Nanobody design against a Mesorhizobium DUF982 domain-containing protein

The target, a DUF982 domain-containing protein from Mesorhizobium: MAFAFSHLQSWRAIKMAAFIPITVYLNHKPTVVASIADAGTALQQPWPLMEKPSRLEAIRMIEECLAGHCSLQAAFAAFKAAASEQGLLK

The starting nanobody, numbered sequentially along its chain: QVQLVESGGGLVQAGGSLRLSCAASGSVGTLLRVGWYRQAPGKQRELVATIYRIGATDYADSVKGRFTISRDNAKNTVYLQMNSLKPEDTAVYYCRHRYRGSDGYYDYWGQGTQVTVSS

Every structure here, and every gain, loss or lack of effect, is computed rather than measured.

Q: The binder's Arg53 rests on target Leu66, while its Ile54 touches target Leu43 and Ile59 and makes a backbone hydrogen bond to Gln44. Are Arg53→Ser and Ile54→Phe predicted to favour binding or disfavour it?

A: They disfavour it, so the starting design remains the reference, the best so far. The candidate finds no dependable placement. Serine may be too short to reach target Leu66, or phenylalanine too bulky for its site.

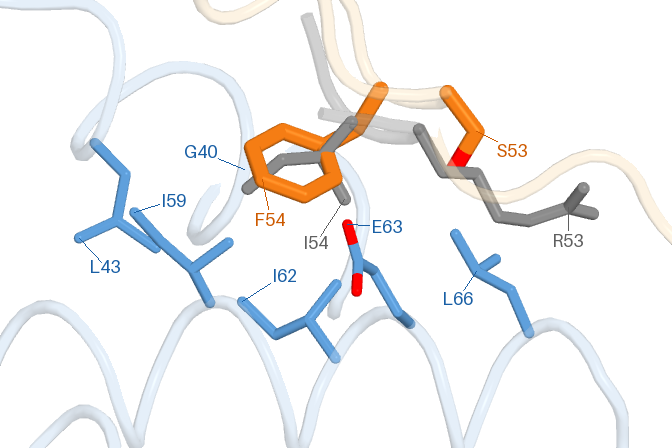
Arg53→Ser and Ile54→Phe near target Leu43, Ile59 and Leu66, with old side chains gray, new ones orange and target residues blue. In every panel, a dashed line is a polar contact in that particular model; a bond that most other predictions lack is treated as absent in the text.

Q: Binder Tyr52 lies against target Ile59 and Glu63, and binder Ala56 grazes target Leu43, Gln44, Arg55 and Ile59. Are Tyr52→Pro and Ala56→Leu expected to be affinity-enhancing or affinity-reducing?

A: Expected to be reducing. No clear binding position emerges. Proline removes an aromatic surface and constrains the backbone, which could distort CDR2, though the leucine may also contribute.

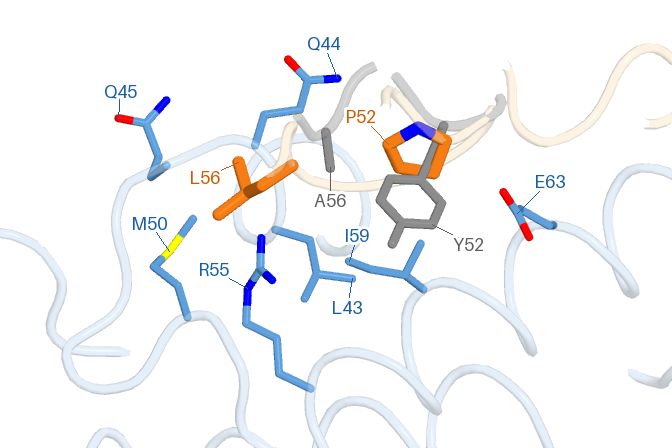
Tyr52→Pro and Ala56→Leu near target Leu43, Ile59 and Glu63.

Q: Binder Val28 and Leu31 have no lasting target contact, Arg53 meets target Leu66, and Ala56 only brushes the surface. Is combining Val28→Ile, Leu31→Val, Arg53→Ile and Ala56→Val a predicted upgrade for binding?

A: No, it's a downgrade. The modelled placement is uncertain, and the contacts cannot say which change is responsible.

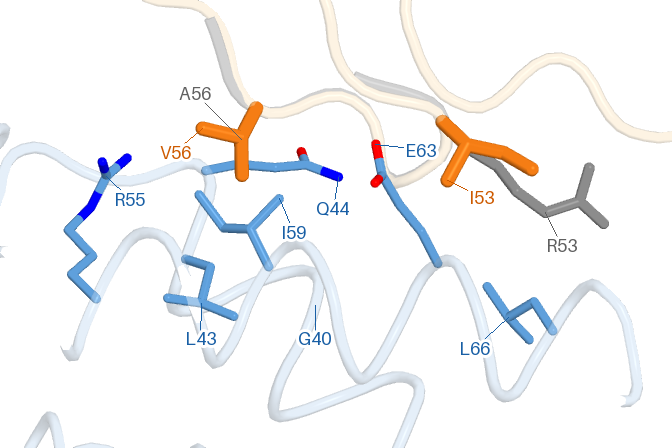
Arg53→Ile and Ala56→Val near target Leu43, Ile59 and Leu66.

Q: Binder Arg33 and Arg100 form salt bridges with target Glu63 and Glu64, respectively. Binder Tyr52 covers target Ile59, and Gly55 skims target Gln44. Do Arg33→Lys, Tyr52→Ala, Gly55→Val and Arg100→Gln favour predicted binding?

A: They disfavour it, leaving no reliable arrangement. Losing both an aromatic ring and the charge that pairs with target Glu64 is a plausible cause.

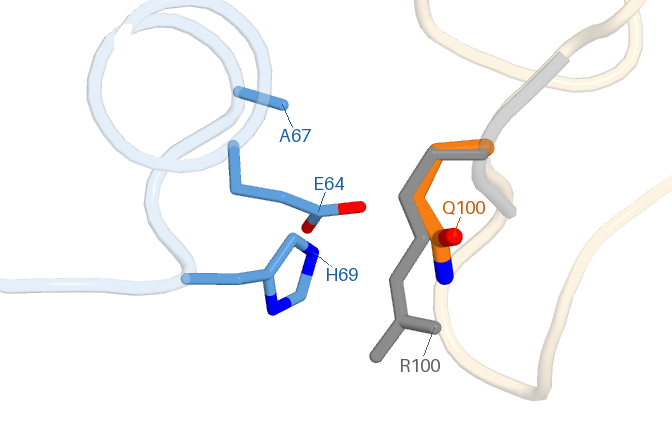
Arg100→Gln near target Glu64, Ala67 and His69.

Q: Binder Arg33 pairs with target Glu63, and binder Arg53 leans on target Leu66. Are Arg33→His and Arg53→Leu expected to enhance or reduce affinity?

A: Expected to enhance it, and this candidate becomes the reference. His33 lies against target Glu63 and hydrogen-bonds to it. Leu53 contacts target Leu8, Glu63 and Leu66, with a backbone hydrogen bond to Glu63, while binder Ile54 gains target Trp11 and Gly40. Replacing two long, charged side chains probably lets the loops sit closer on this partly hydrophobic patch, although neither change is tested alone.

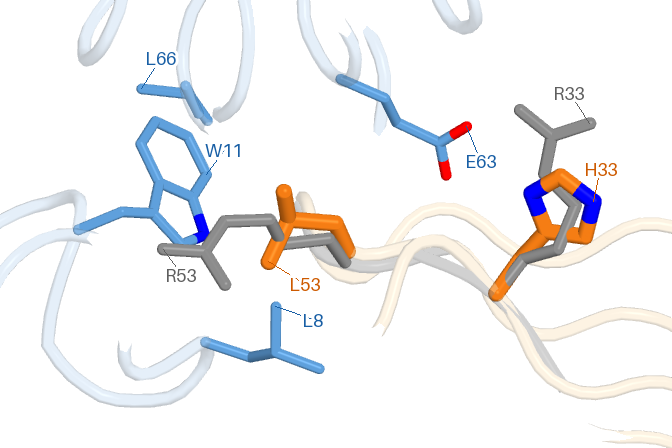
Arg33→His and Arg53→Leu near target Leu8, Trp11, Glu63 and Leu66.

Q: Binder Leu31 makes no consistent contact, and binder Asp58 has a salt bridge to target Arg55. Are Leu31→Ile and Asp58→Glu a predicted upgrade over the reference?

A: No, they're a large downgrade, with no convincing binding position. Both changes are conservative and the contacts offer no explanation, though branching near the backbone at 31 could reshape CDR1.

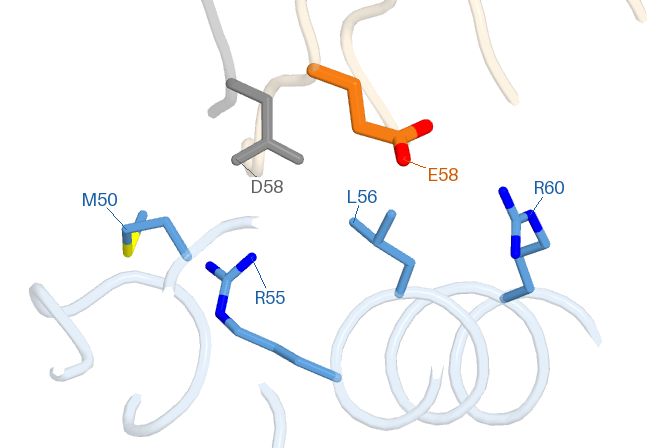
Asp58→Glu near target Met50, Arg55 and Leu56.

Q: Binder His33 hydrogen-bonds to target Glu63, and binder Ala56 sits just within reach of target Leu43 and Ile59. Do His33→Arg and Ala56→Val favour or disfavour modelled binding?

A: They strongly disfavour it, and the complex is left unresolved. Arginine could restore a salt bridge in principle, but may fit poorly in the arrangement adopted with Leu53. The valine's part cannot be separated out.

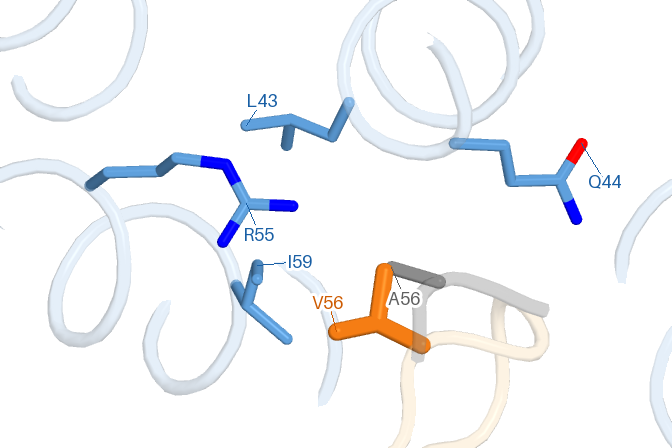
Ala56→Val near target Leu43, Gln44, Arg55 and Ile59.

Q: Binder Tyr52 contacts target Ile59 and Glu63, and binder Leu53 contacts target Leu8, Glu63 and Leu66. Are Tyr52→Gln and Leu53→Tyr expected to be affinity-enhancing?

A: Expected to be sharply reducing. The nanobody has no well-defined seat. Glutamine offers target Ile59 less nonpolar surface, and tyrosine may overfill the space leucine occupied.

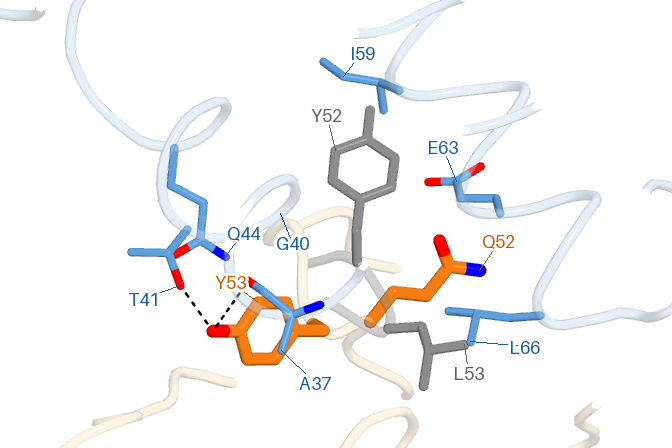
Tyr52→Gln and Leu53→Tyr near target Ile59, Glu63 and Leu66.

Q: Binder Leu32 and Tyr52 both touch target Glu63, Ile54 nestles among target Trp11, Gly40, Leu43 and Ile59, and Thr57 grazes target Met50 and Arg55. Are Leu32→Met, Tyr52→Phe, Ile54→Ala and Thr57→Asp a predicted upgrade?

A: No, they're a steep downgrade, without a trustworthy placement. Trimming Ile54 to alanine would leave its hydrophobic site largely empty, making it a likely suspect among the four.

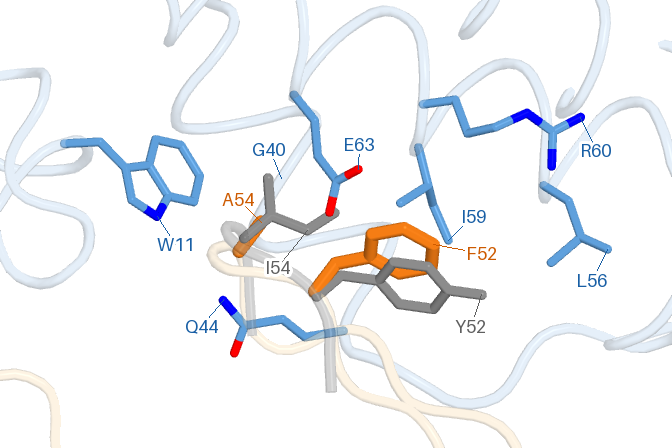
Tyr52→Phe and Ile54→Ala near target Trp11, Gly40, Ile59 and Glu63.

Q: Binder Tyr52 rests on target Ile59 and Glu63, and binder Gly55 scarcely meets target Gln44. Are Tyr52→Phe and Gly55→Asn predicted to favour binding?

A: They disfavour it heavily, and no firm arrangement appears. Glycine permits backbone angles that strain most residues, so the CDR2 turn may need it. This pairing does not establish that phenylalanine is harmful.

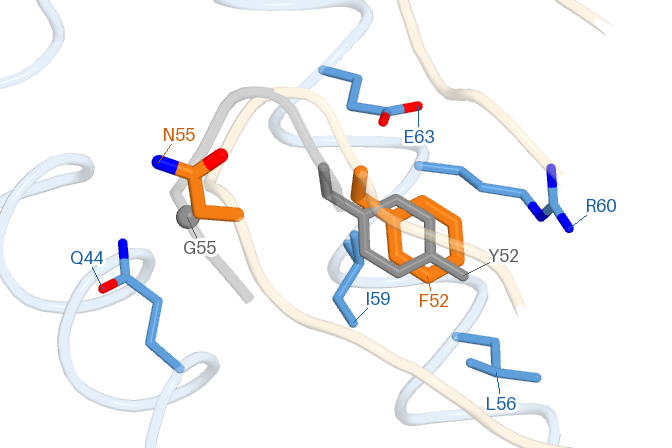
Tyr52→Phe and Gly55→Asn near target Gln44, Ile59 and Glu63.

Q: Binder Ala56 brushes the target around Ile59, Gly101 brushes target His69, Asp103 has no regular contact, and Tyr105 lies on and hydrogen-bonds to target Glu64. Are Ala56→Val, Gly101→Asn, Asp103→Gly and Tyr105→His expected to enhance or reduce affinity?

A: Expected to enhance it, and all four enter the reference. Val56 now presses on target Leu43, Gln44 and Ile59, and His105 keeps the hydrogen bond to Glu64. Asn101 and Gly103 add no real contact, while Ile54 loses target Trp11 and Arg100 loses a hydrogen bond to target His69.

Valine may fill a gap, and removing Asp103 may ease repulsion from this acidic face. Valine also appeared in two losing candidates, so its value may depend on the changes accompanying it.

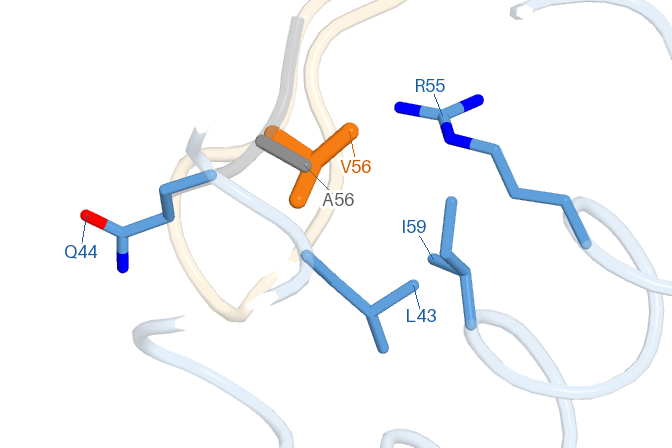
Ala56→Val beside target Leu43, Gln44, Arg55 and Ile59.

Q: Binder Leu32 touches target Glu63, while binder Arg100 bridges to target Glu64 and lies along Ala67 and His69. Are Leu32→His and Arg100→Tyr a predicted upgrade for binding?

A: No, they're a major downgrade. Where the candidate sits is unclear. Tyrosine cannot replace the salt bridge, and histidine makes a nonpolar contact more polar, so either could be costly.

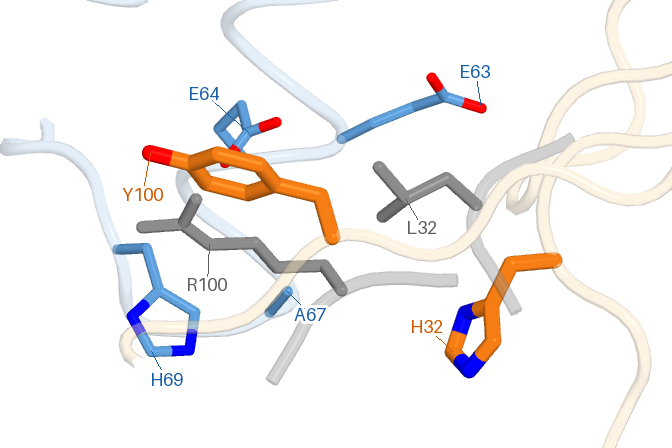
Leu32→His and Arg100→Tyr near target Glu63, Glu64, Ala67 and His69.

Q: Binder Arg100 and His105 both engage target Glu64, by a salt bridge and a hydrogen bond. Do Arg100→Asn and His105→Phe favour or disfavour predicted binding?

A: They greatly disfavour it, giving no credible placement. Asparagine is short and neutral, and the phenylalanine ring cannot donate a conventional hydrogen bond, so target Glu64 probably loses both partners.

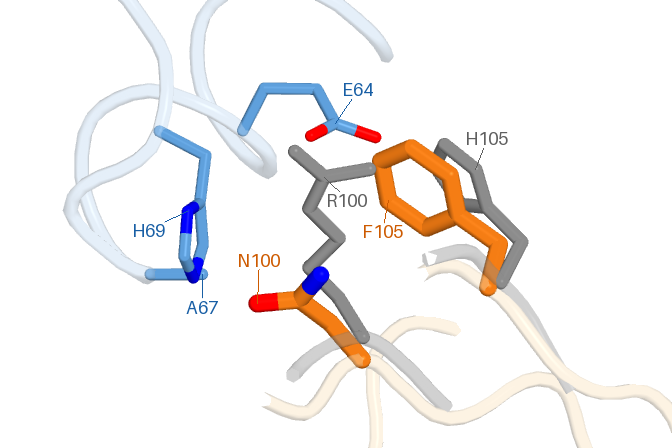
Arg100→Asn and His105→Phe near target Glu64, Ala67 and His69.

Q: Binder Leu32 meets target Glu63, and binder Tyr52 meets target Ile59 and Glu63. Are Leu32→Ile and Tyr52→Arg expected to be affinity-enhancing or affinity-reducing?

A: Expected to be strongly reducing. The model settles on no clear complex. Arginine would bring a positive charge near hydrophobic target Ile59 and positive Arg60, though the altered shape at 32 could matter too.

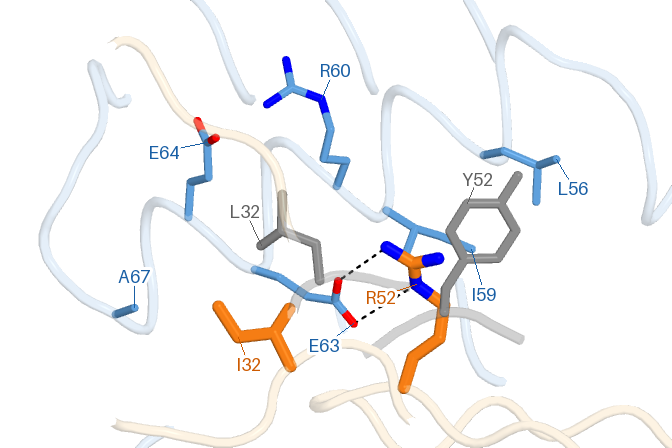
Leu32→Ile and Tyr52→Arg near target Ile59, Arg60 and Glu63.

Q: Binder Tyr52 still lies on target Ile59 and Glu63, and binder Asp58 pairs with target Arg55. Are Tyr52→Phe and Asp58→Leu a predicted upgrade over the reference?

A: Yes, they're an upgrade, and both are kept. The nanobody shifts, placing Phe52 on target Leu56 and Ile59, and Leu58 on target Glu51 and Leu56. Binder Leu32 gains target Glu64 and Ala67, and His33 gains target Arg60. Binder Thr30 and Arg100 leave target Ala67, and binder Asp61 no longer crowds the like charge of target Glu51.

Covering target Leu56 with two nonpolar side chains seems to outweigh the lost salt bridge. Phe52 featured in two earlier losses, so it may need Leu58, or the other changes may have caused those.

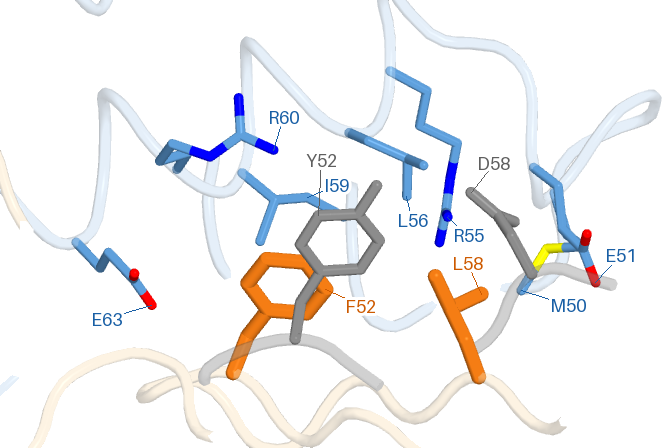
Tyr52→Phe and Asp58→Leu near target Glu51, Arg55, Leu56 and Ile59.

Q: Binder Phe52 and Leu58 share target Leu56, and also touch target Ile59 and Glu51, respectively. Are Phe52→Tyr and Leu58→Thr predicted to favour binding or disfavour it?

A: They disfavour it, so the reference stands. Thr58 retains both contacts, but Tyr52 keeps only target Ile59. Binder Tyr99 loses target His69, and Arg100 loses its contact with target Arg60 and its backbone hydrogen bond to Glu64. Two added hydroxyls probably suit the patch around target Leu56 less well, with effects reaching CDR3.

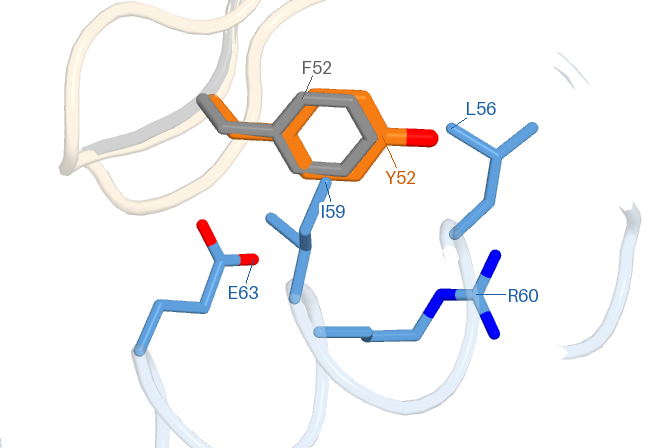
Phe52→Tyr near target Leu56, Ile59, Arg60 and Glu63.

Q: Binder Leu32 fits against target Glu63, Glu64 and Ala67, and binder Phe52 against target Leu56 and Ile59. Are Leu32→Trp and Phe52→Ile expected to enhance or reduce affinity?

A: Expected to reduce it greatly, with no secure placement. Tryptophan may be too large for its site, and isoleucine may not span what the ring covered.

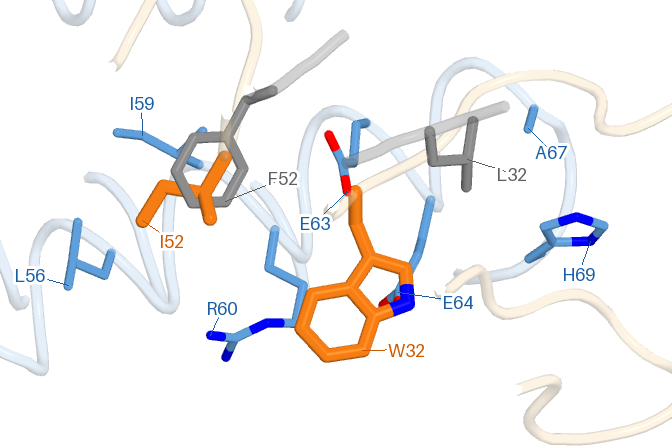
Leu32→Trp and Phe52→Ile near target Leu56, Ile59, Glu63 and Ala67.

The best design overall carries Arg33→His, Tyr52→Phe, Arg53→Leu, Ala56→Val, Asp58→Leu, Gly101→Asn, Asp103→Gly and Tyr105→His. It is predicted to bind far better than the start, with moderate confidence in its interface.

Its sequence: QVQLVESGGGLVQAGGSLRLSCAASGSVGTLLHVGWYRQAPGKQRELVATIFLIGVTLYADSVKGRFTISRDNAKNTVYLQMNSLKPEDTAVYYCRHRYRNSGGHYDYWGQGTQVTVSS

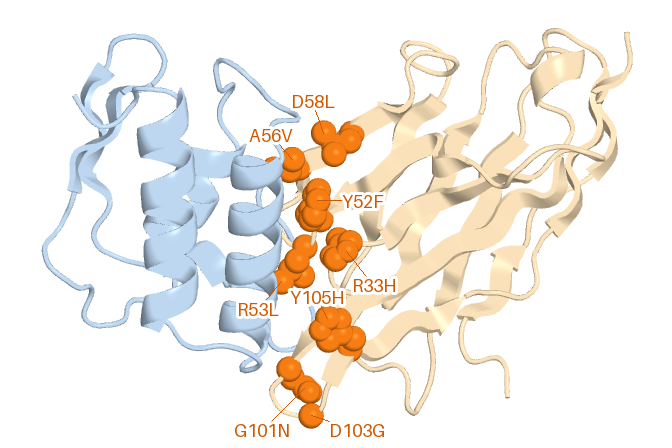
The whole final complex, with the target pale blue, the binder pale orange and side chains that differ from the start as orange spheres.

Against this mostly helical site, the predictions favor a hydrophobic CDR2: Phe52 and Leu58 over target Leu56, Leu53 against target Leu66, Ile54 among target Trp11, Gly40 and Ile59, and Val56 on target Ile59. Backbone hydrogen bonds from binder positions 53 and 54 to target Glu63 and Gln44 help hold the loop.

For the acidic stretch, they favor Leu32 lying across target Glu63, Glu64 and Ala67, His33 hydrogen-bonding to Glu63, and a long, positive Arg100, which bridges to target Glu57 and Glu64 despite nearby Arg60. Binder Tyr99 and Asn101 cover target His69 at the edge.

Since changes always came in groups, the cautions are tentative. The predictions favor keeping Leu32, Ile54, Gly55 and the charge at 100, avoiding nonaromatic residues at 52, and not preserving the starting salt bridges at 33 and 58 at the expense of close packing.